# Mutating a nanobody against a Eubacteriales carrier domain-containing protein

Target, the carrier domain-containing protein: MELKDLIKVIERFIPDYRNSVTDETLLTDLGLSSLDMMILICEIEKIYKIDIDLTMLKNIKTVKDFYAAVIQ

Starting nanobody, numbered sequentially along the chain: EVQLVESGGGVVQPGGSLRLSCVASRIPFNLYFMAWYRQTPGNQRDWLATITFSGQTRYADSVKGRFTVSRDNAKNTVYLQMNSLRPEDTALYYCRDNVRDYWGQGTLVTVSS

Folding the sequences together gives this model.
Amino acid sequence: MELKDLIKVIERFIPDYRNSVTDETLLTDLGLSSLDMMILICEIEKIYKIDIDLTMLKNIKTVKDFYAAVIQ
Amino acid sequence: EVQLVESGGGVVQPGGSLRLSCVASRIPFNLYFMAWYRQTPGNQRDWLATITFSGQTRYADSVKGRFTVSRDNAKNTVYLQMNSLRPEDTALYYCRDNVRDYWGQGTLVTVSS
């Protein structure tokens, strides 16, 4: 999975986002509730057939950080 | 494959109201983020409203206060209630989910005096 693929999935959850999502975008700027963020994570796991370590997510801030957690 | 069918469009006078429906064929519907868009000829599709899995709603400034998005998970349906319609709301209206990467046929709304 490449970073651009992750960004495309994220963008489907935030069609109201006025700017392009980049690797520097803050996850908090996505405007998702904690529950909605968990749904996004589950969808990524299903699409790419991966297991994301949820304990790593509590310390991440940007899309780049999230991608690093995904590809481990 | 998920299929979304838009309906409820029609012809109304300025100031009128319409309710659009978007019915999903895939289960489980309740895990989907849903959004409404509209398009006029020669222009890009404009985002209007989103309803998330948790029921959080967001609106474009151009429709805030006039349009309301809601969902009925038991019926696999998302609604767009459009009030105080204006001629500039004339467009083809589409719904989209967080899974599909293609568009349906849409439903036409015409606001004219």

All structures and outcomes here are computed predictions, and no binding has been measured.

## Mutant 1: N98R

Problem: The starting nanobody has no reliable placement on the target, so its CDR3 residue N98 has no known partners. What does a long, positive arginine do here?

Solution: The mutant scores below the starting design and is dropped. Its placement is also uncertain, so contacts offer no explanation.

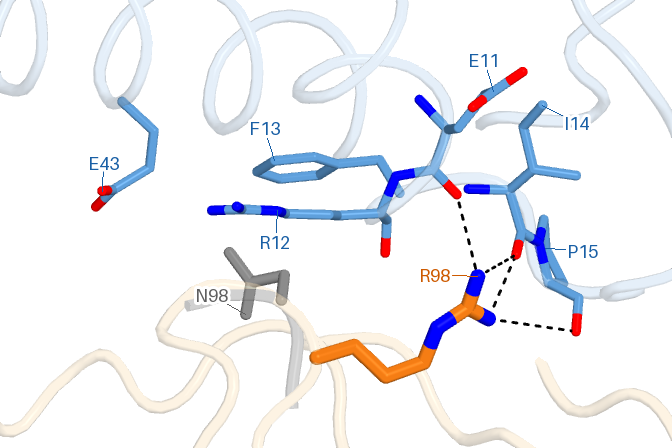
N98R near target R12, F13 and P15, with the old side chain gray, the new one orange and target residues blue. Throughout, dashed lines are the polar contacts of just the one model drawn; a bond that most other predictions lack is treated as absent in the text.

## Mutant 2: T50A

Problem: Binder T50, in CDR2, likewise has no established contacts. How does trimming it to alanine fare?

Solution: It scores below the start. Alanine gives up a hydroxyl and a methyl group, but without a dependable pose neither can be blamed.

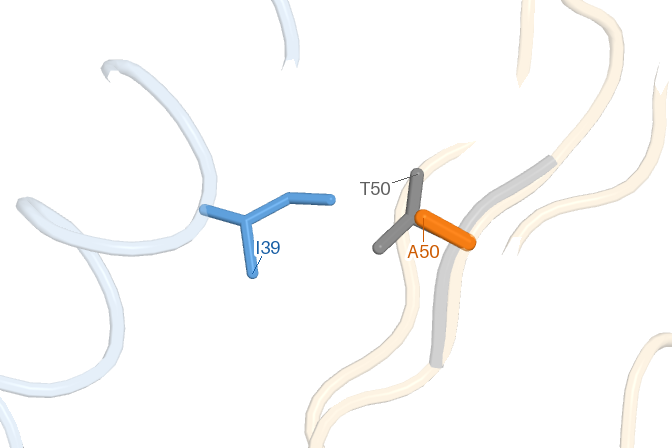
T50A near target I39, with the old binder laid onto the new pose.

## Mutant 3: N98D

Problem: Aspartate resembles asparagine in shape but is negative. What happens when it replaces the still unplaced binder N98?

Solution: The start stays ahead, with this mutant scoring below it and no pose emerging. Since both charges lose, the position may prefer a neutral residue.

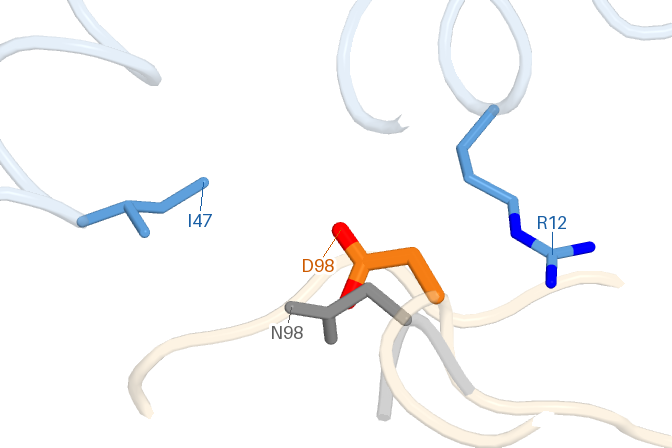
N98D near target R12 and I47, with the old binder laid onto the new pose.

## Mutant 4: R58S

Problem: The partners of binder R58, in CDR2, are unknown. Does exchanging it for a small, neutral serine matter?

Solution: The mutant scores about level with the start, and R58 stays. With both complexes unresolved, this says little about the arginine's role.

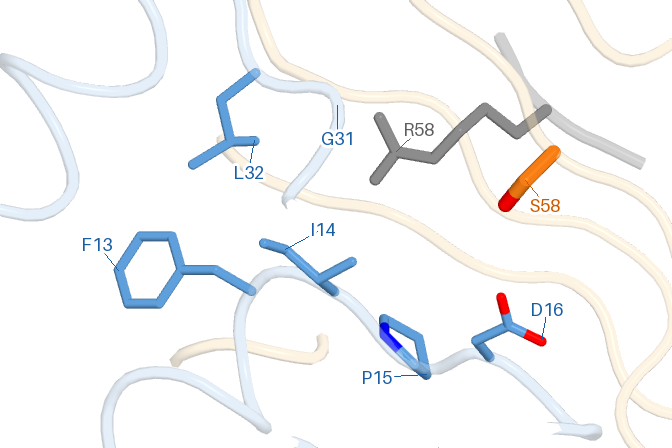
R58S near target I14, P15 and D16.

## Mutant 5: F53I

Problem: Binder F53, in CDR2, has no assignable contacts. Can branched isoleucine stand in for its ring?

Solution: Isoleucine scores below phenylalanine. The broader aromatic surface may be useful, though the model is too uncertain to show it.

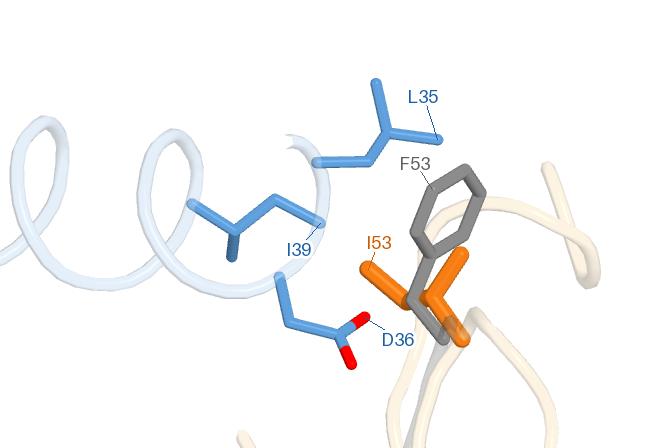
F53I near target L35, D36 and I39, with the old binder laid onto the new pose.

## Mutant 6: S54H

Problem: Next along CDR2, binder S54 also lacks defined partners. What follows from a larger, polar histidine?

Solution: The result falls below the start, again without a trustworthy pose. Crowding by the ring is one possible cause.

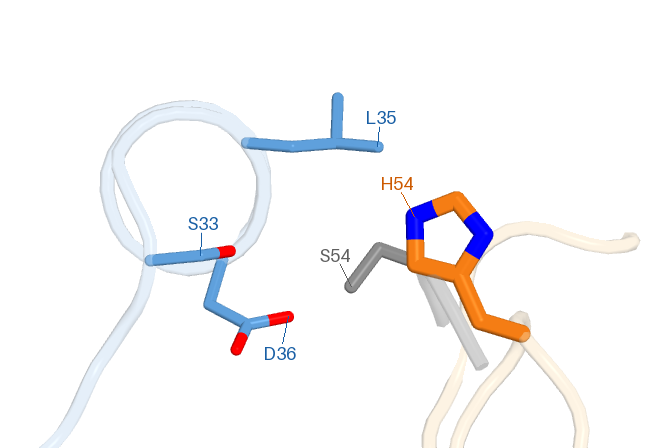
S54H near target S33, L35 and D36.

## Mutant 7: Q56R

Problem: Binder Q56, in CDR2, cannot yet be placed against the target. How does arginine's added reach and charge fare?

Solution: This mutant scores below the start and is set aside. There are no reliable contacts to say why.

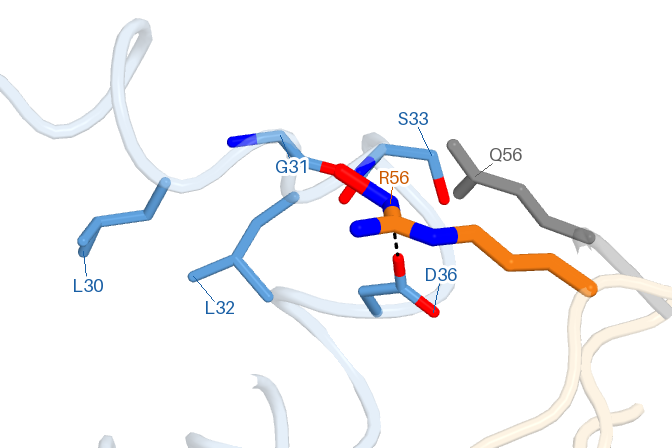
Q56R near target G31, S33 and D36.

## Mutant 8: F33W

Problem: Binder F33 lies in CDR1, its partners undetermined. What does tryptophan's double ring do there?

Solution: Tryptophan scores below the original. It may be too bulky, but the placement remains in doubt.

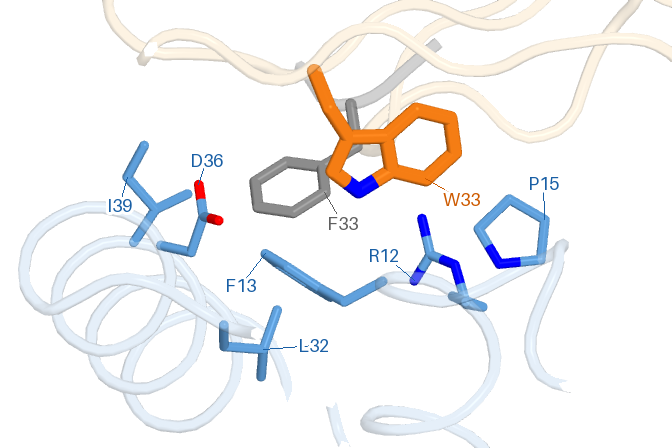
F33W near target F13, D36 and I39.

## Mutant 9: L31I

Problem: Binder L31, also in CDR1, has no known contacts. What comes of isoleucine, equal in size but branched nearer the backbone?

Solution: It scores above the start and becomes the best design so far. I31 makes no consistent contact with the target, so the benefit may be indirect, perhaps through the loop's shape.

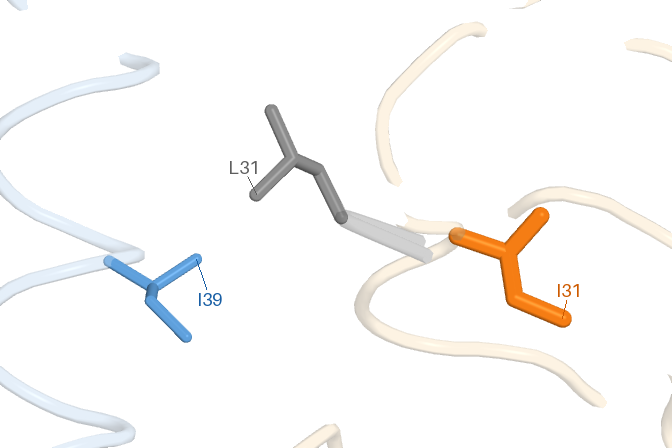
L31I near target I39.

## Mutant 10: Q56R

Problem: In the L31I design, binder Q56 only grazes target G31, S33 and D36. How does arginine fare in this setting?

Solution: The mutant scores far above the best design so far, and Q56R is carried forward with L31I. R56 rests against target S33. Elsewhere, binder F33 gains contact with target L40, while binder T50 meets target I14 and hydrogen-bonds to the backbone of target P15.

The longer side chain seems to help seat the whole interface, and its charge may suit the nearby acidic target D36. The same mutation lost without L31I, so its value depends on the background.

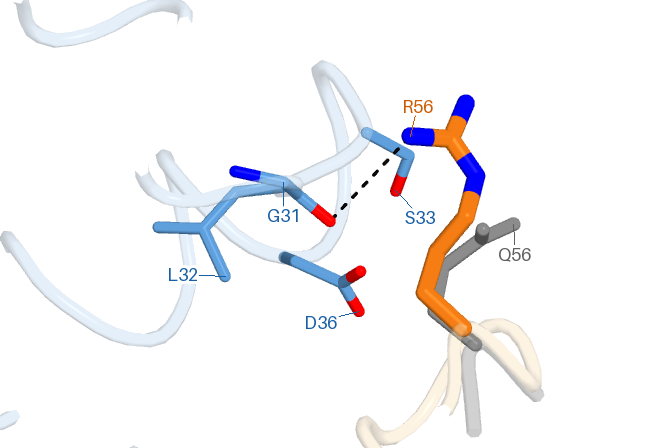
Q56R near target G31, S33 and D36.

## Mutant 11: S54R

Problem: Binder S54 now hydrogen-bonds to target S33 and D36, and its backbone also bonds to D36. What does arginine do beside that aspartate?

Solution: It scores far below the best design so far, and the pose becomes unreliable. Despite the complementary charge, arginine is probably too long for these close-range bonds.

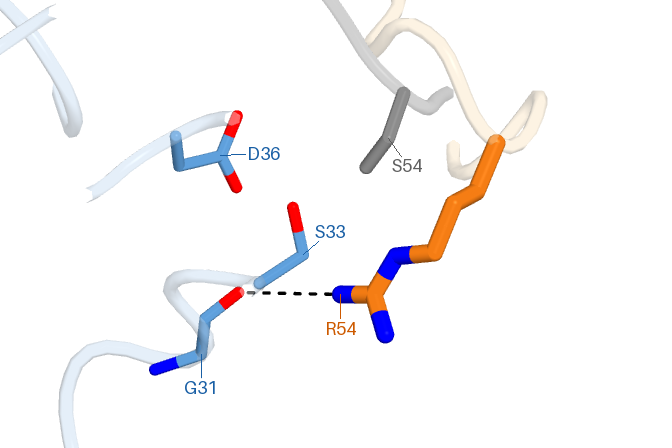
S54R near target G31, S33 and D36.

## Mutant 12: S54N

Problem: Can asparagine, a smaller polar residue than arginine, take over binder S54's bonds to target S33 and D36?

Solution: This mutant also lands far below the best design so far, with no settled placement. Histidine, arginine and asparagine all exceed serine in size, suggesting that the site needs a compact hydrogen-bonding group.

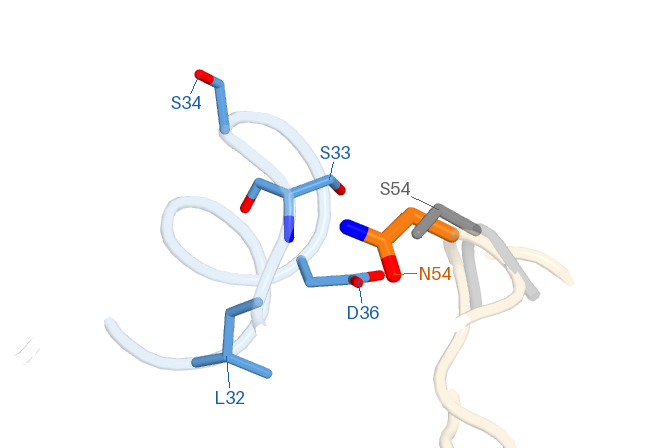
S54N near target S33 and D36, with the variant laid onto the earlier design's pose.

## Mutant 13: F33L

Problem: Binder F33 lies against target F13, D36, I39 and L40, a mostly hydrophobic patch. How does the smaller leucine fare?

Solution: Leucine scores far below phenylalanine, and the pose is lost. Though hydrophobic, it probably cannot cover the patch as the flat ring does.

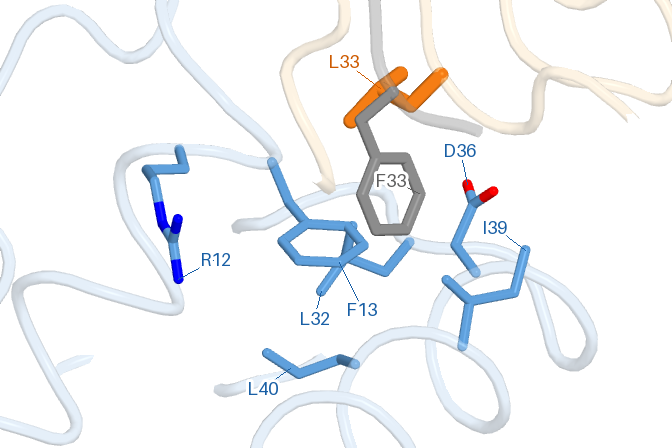
F33L near target F13, D36, I39 and L40.

## Mutant 14: D101Q

Problem: Binder D101, in CDR3, touches target R12. What happens with a longer, uncharged glutamine?

Solution: The score drops far below that of the best design so far. No dependable pose remains, plausibly because aspartate's attraction to the positive arginine helps hold CDR3 in place.

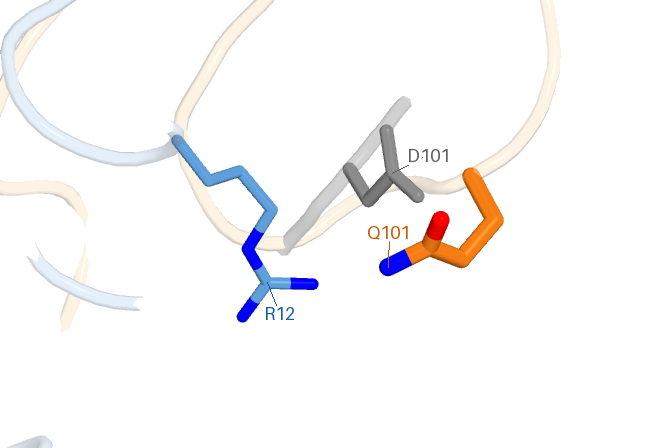
D101Q near target R12, with the variant laid onto the earlier design's pose.

## Mutant 15: F33Y

Problem: Tyrosine keeps the ring that binder F33 sets against target F13, D36, I39 and L40. What does its extra hydroxyl do?

Solution: The mutant scores far below the best design so far and cannot be placed reliably. The hydroxyl may crowd the patch or be buried without a partner.

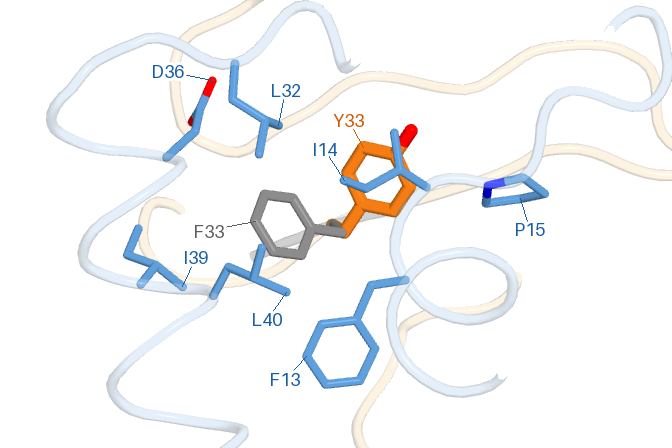
F33Y near target F13, I39 and L40, with the variant laid onto the earlier design's pose.

## Mutant 16: N98L

Problem: Binder N98 contacts target F13 and P15, hydrogen-bonds to the backbone of F13, and uses its own backbone to bond to target R12. What does nonpolar leucine change?

Solution: It scores above the best design so far, so N98L joins L31I+Q56R. L98 keeps the backbone bond and lies against target R12 and F13, giving up the bond to F13 and the P15 contact.

Other contacts shift too. Binder R58, R96 and V99 now meet target I14, R12 and I47, respectively. Binder W47 leaves target Y17, and binder T50 loses its links to target I14 and P15. Hydrophobic packing on the target's ring and arginine stem probably outweighs the losses, consistent with both charged replacements faring poorly earlier.

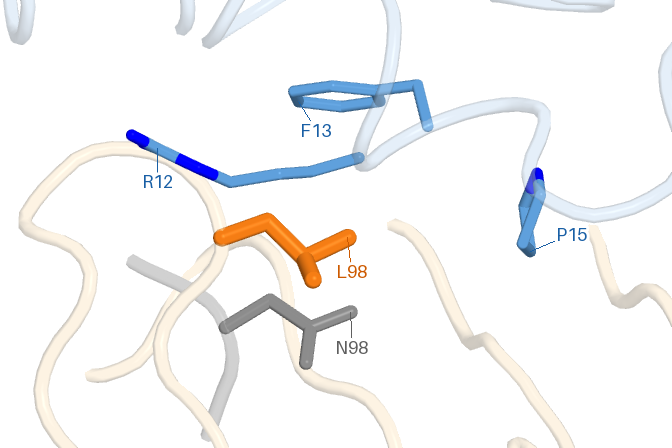
N98L near target R12, F13 and P15.

## Mutant 17: F33Y

Problem: With N98L in place, binder F33 still touches target F13, D36, I39 and L40. How does tyrosine fare now?

Solution: Once more it scores far below the best design so far, leaving the pose uncertain. With leucine, tryptophan and tyrosine all losing, the patch appears to select for both phenylalanine's shape and its nonpolar character.

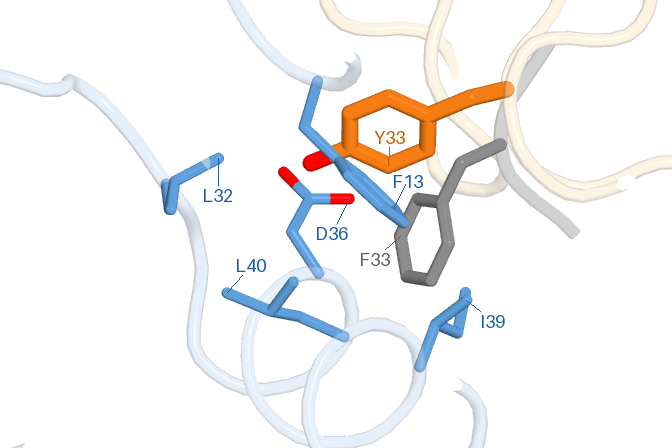
F33Y near target F13, D36, I39 and L40.

## The final design: L31I+Q56R+N98L

The best design overall scores far above the start and has a confidently predicted interface.

Final sequence: EVQLVESGGGVVQPGGSLRLSCVASRIPFNIYFMAWYRQTPGNQRDWLATITFSGRTRYADSVKGRFTVSRDNAKNTVYLQMNSLRPEDTALYYCRDLVRDYWGQGTLVTVSS

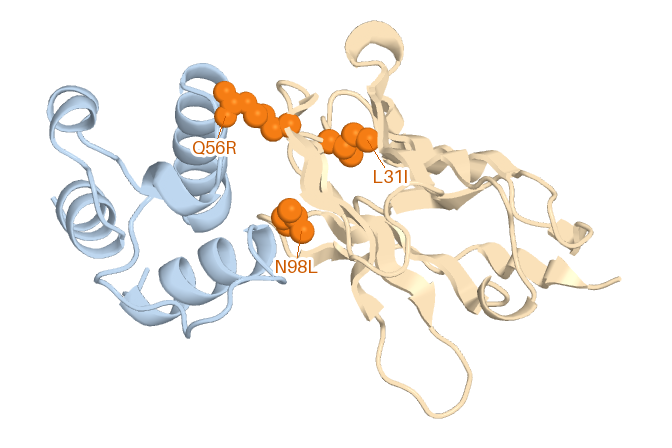
The whole final complex, with the target pale blue, the binder pale orange and the side chains that differ from the start as orange spheres.

## What this target wants from a binder

The predictions favor hydrophobic cover for the target's helical surface. Binder F33 sits on target F13, I39 and L40, flanked by binder Y32 on I39 and E43 and binder F53 on L35 and I39. In CDR3, nonpolar L98 and V99 cover target F13, and both make backbone hydrogen bonds to target R12.

Around target S33 and D36, the models favor small hydroxyl side chains: binder S54 bonds to both, and binder T52 to D36. Binder R56 reaches farther, bonding to the backbone of target G31. It helps once I31 is present, although I31 has no steady target contact.

Complementary charges complete the modelled interface, with salt bridges from binder D101 to target R12, binder R100 to target E43, and binder R58 to target D16. Of these binder residues, only D101 was mutated in a well-placed design.

The predictions argue against replacing binder F33, enlarging S54 or neutralizing D101. With less certainty, because those models lack a reliable pose, they also disfavor a charge at binder position 98, alanine at 50 and isoleucine at 53.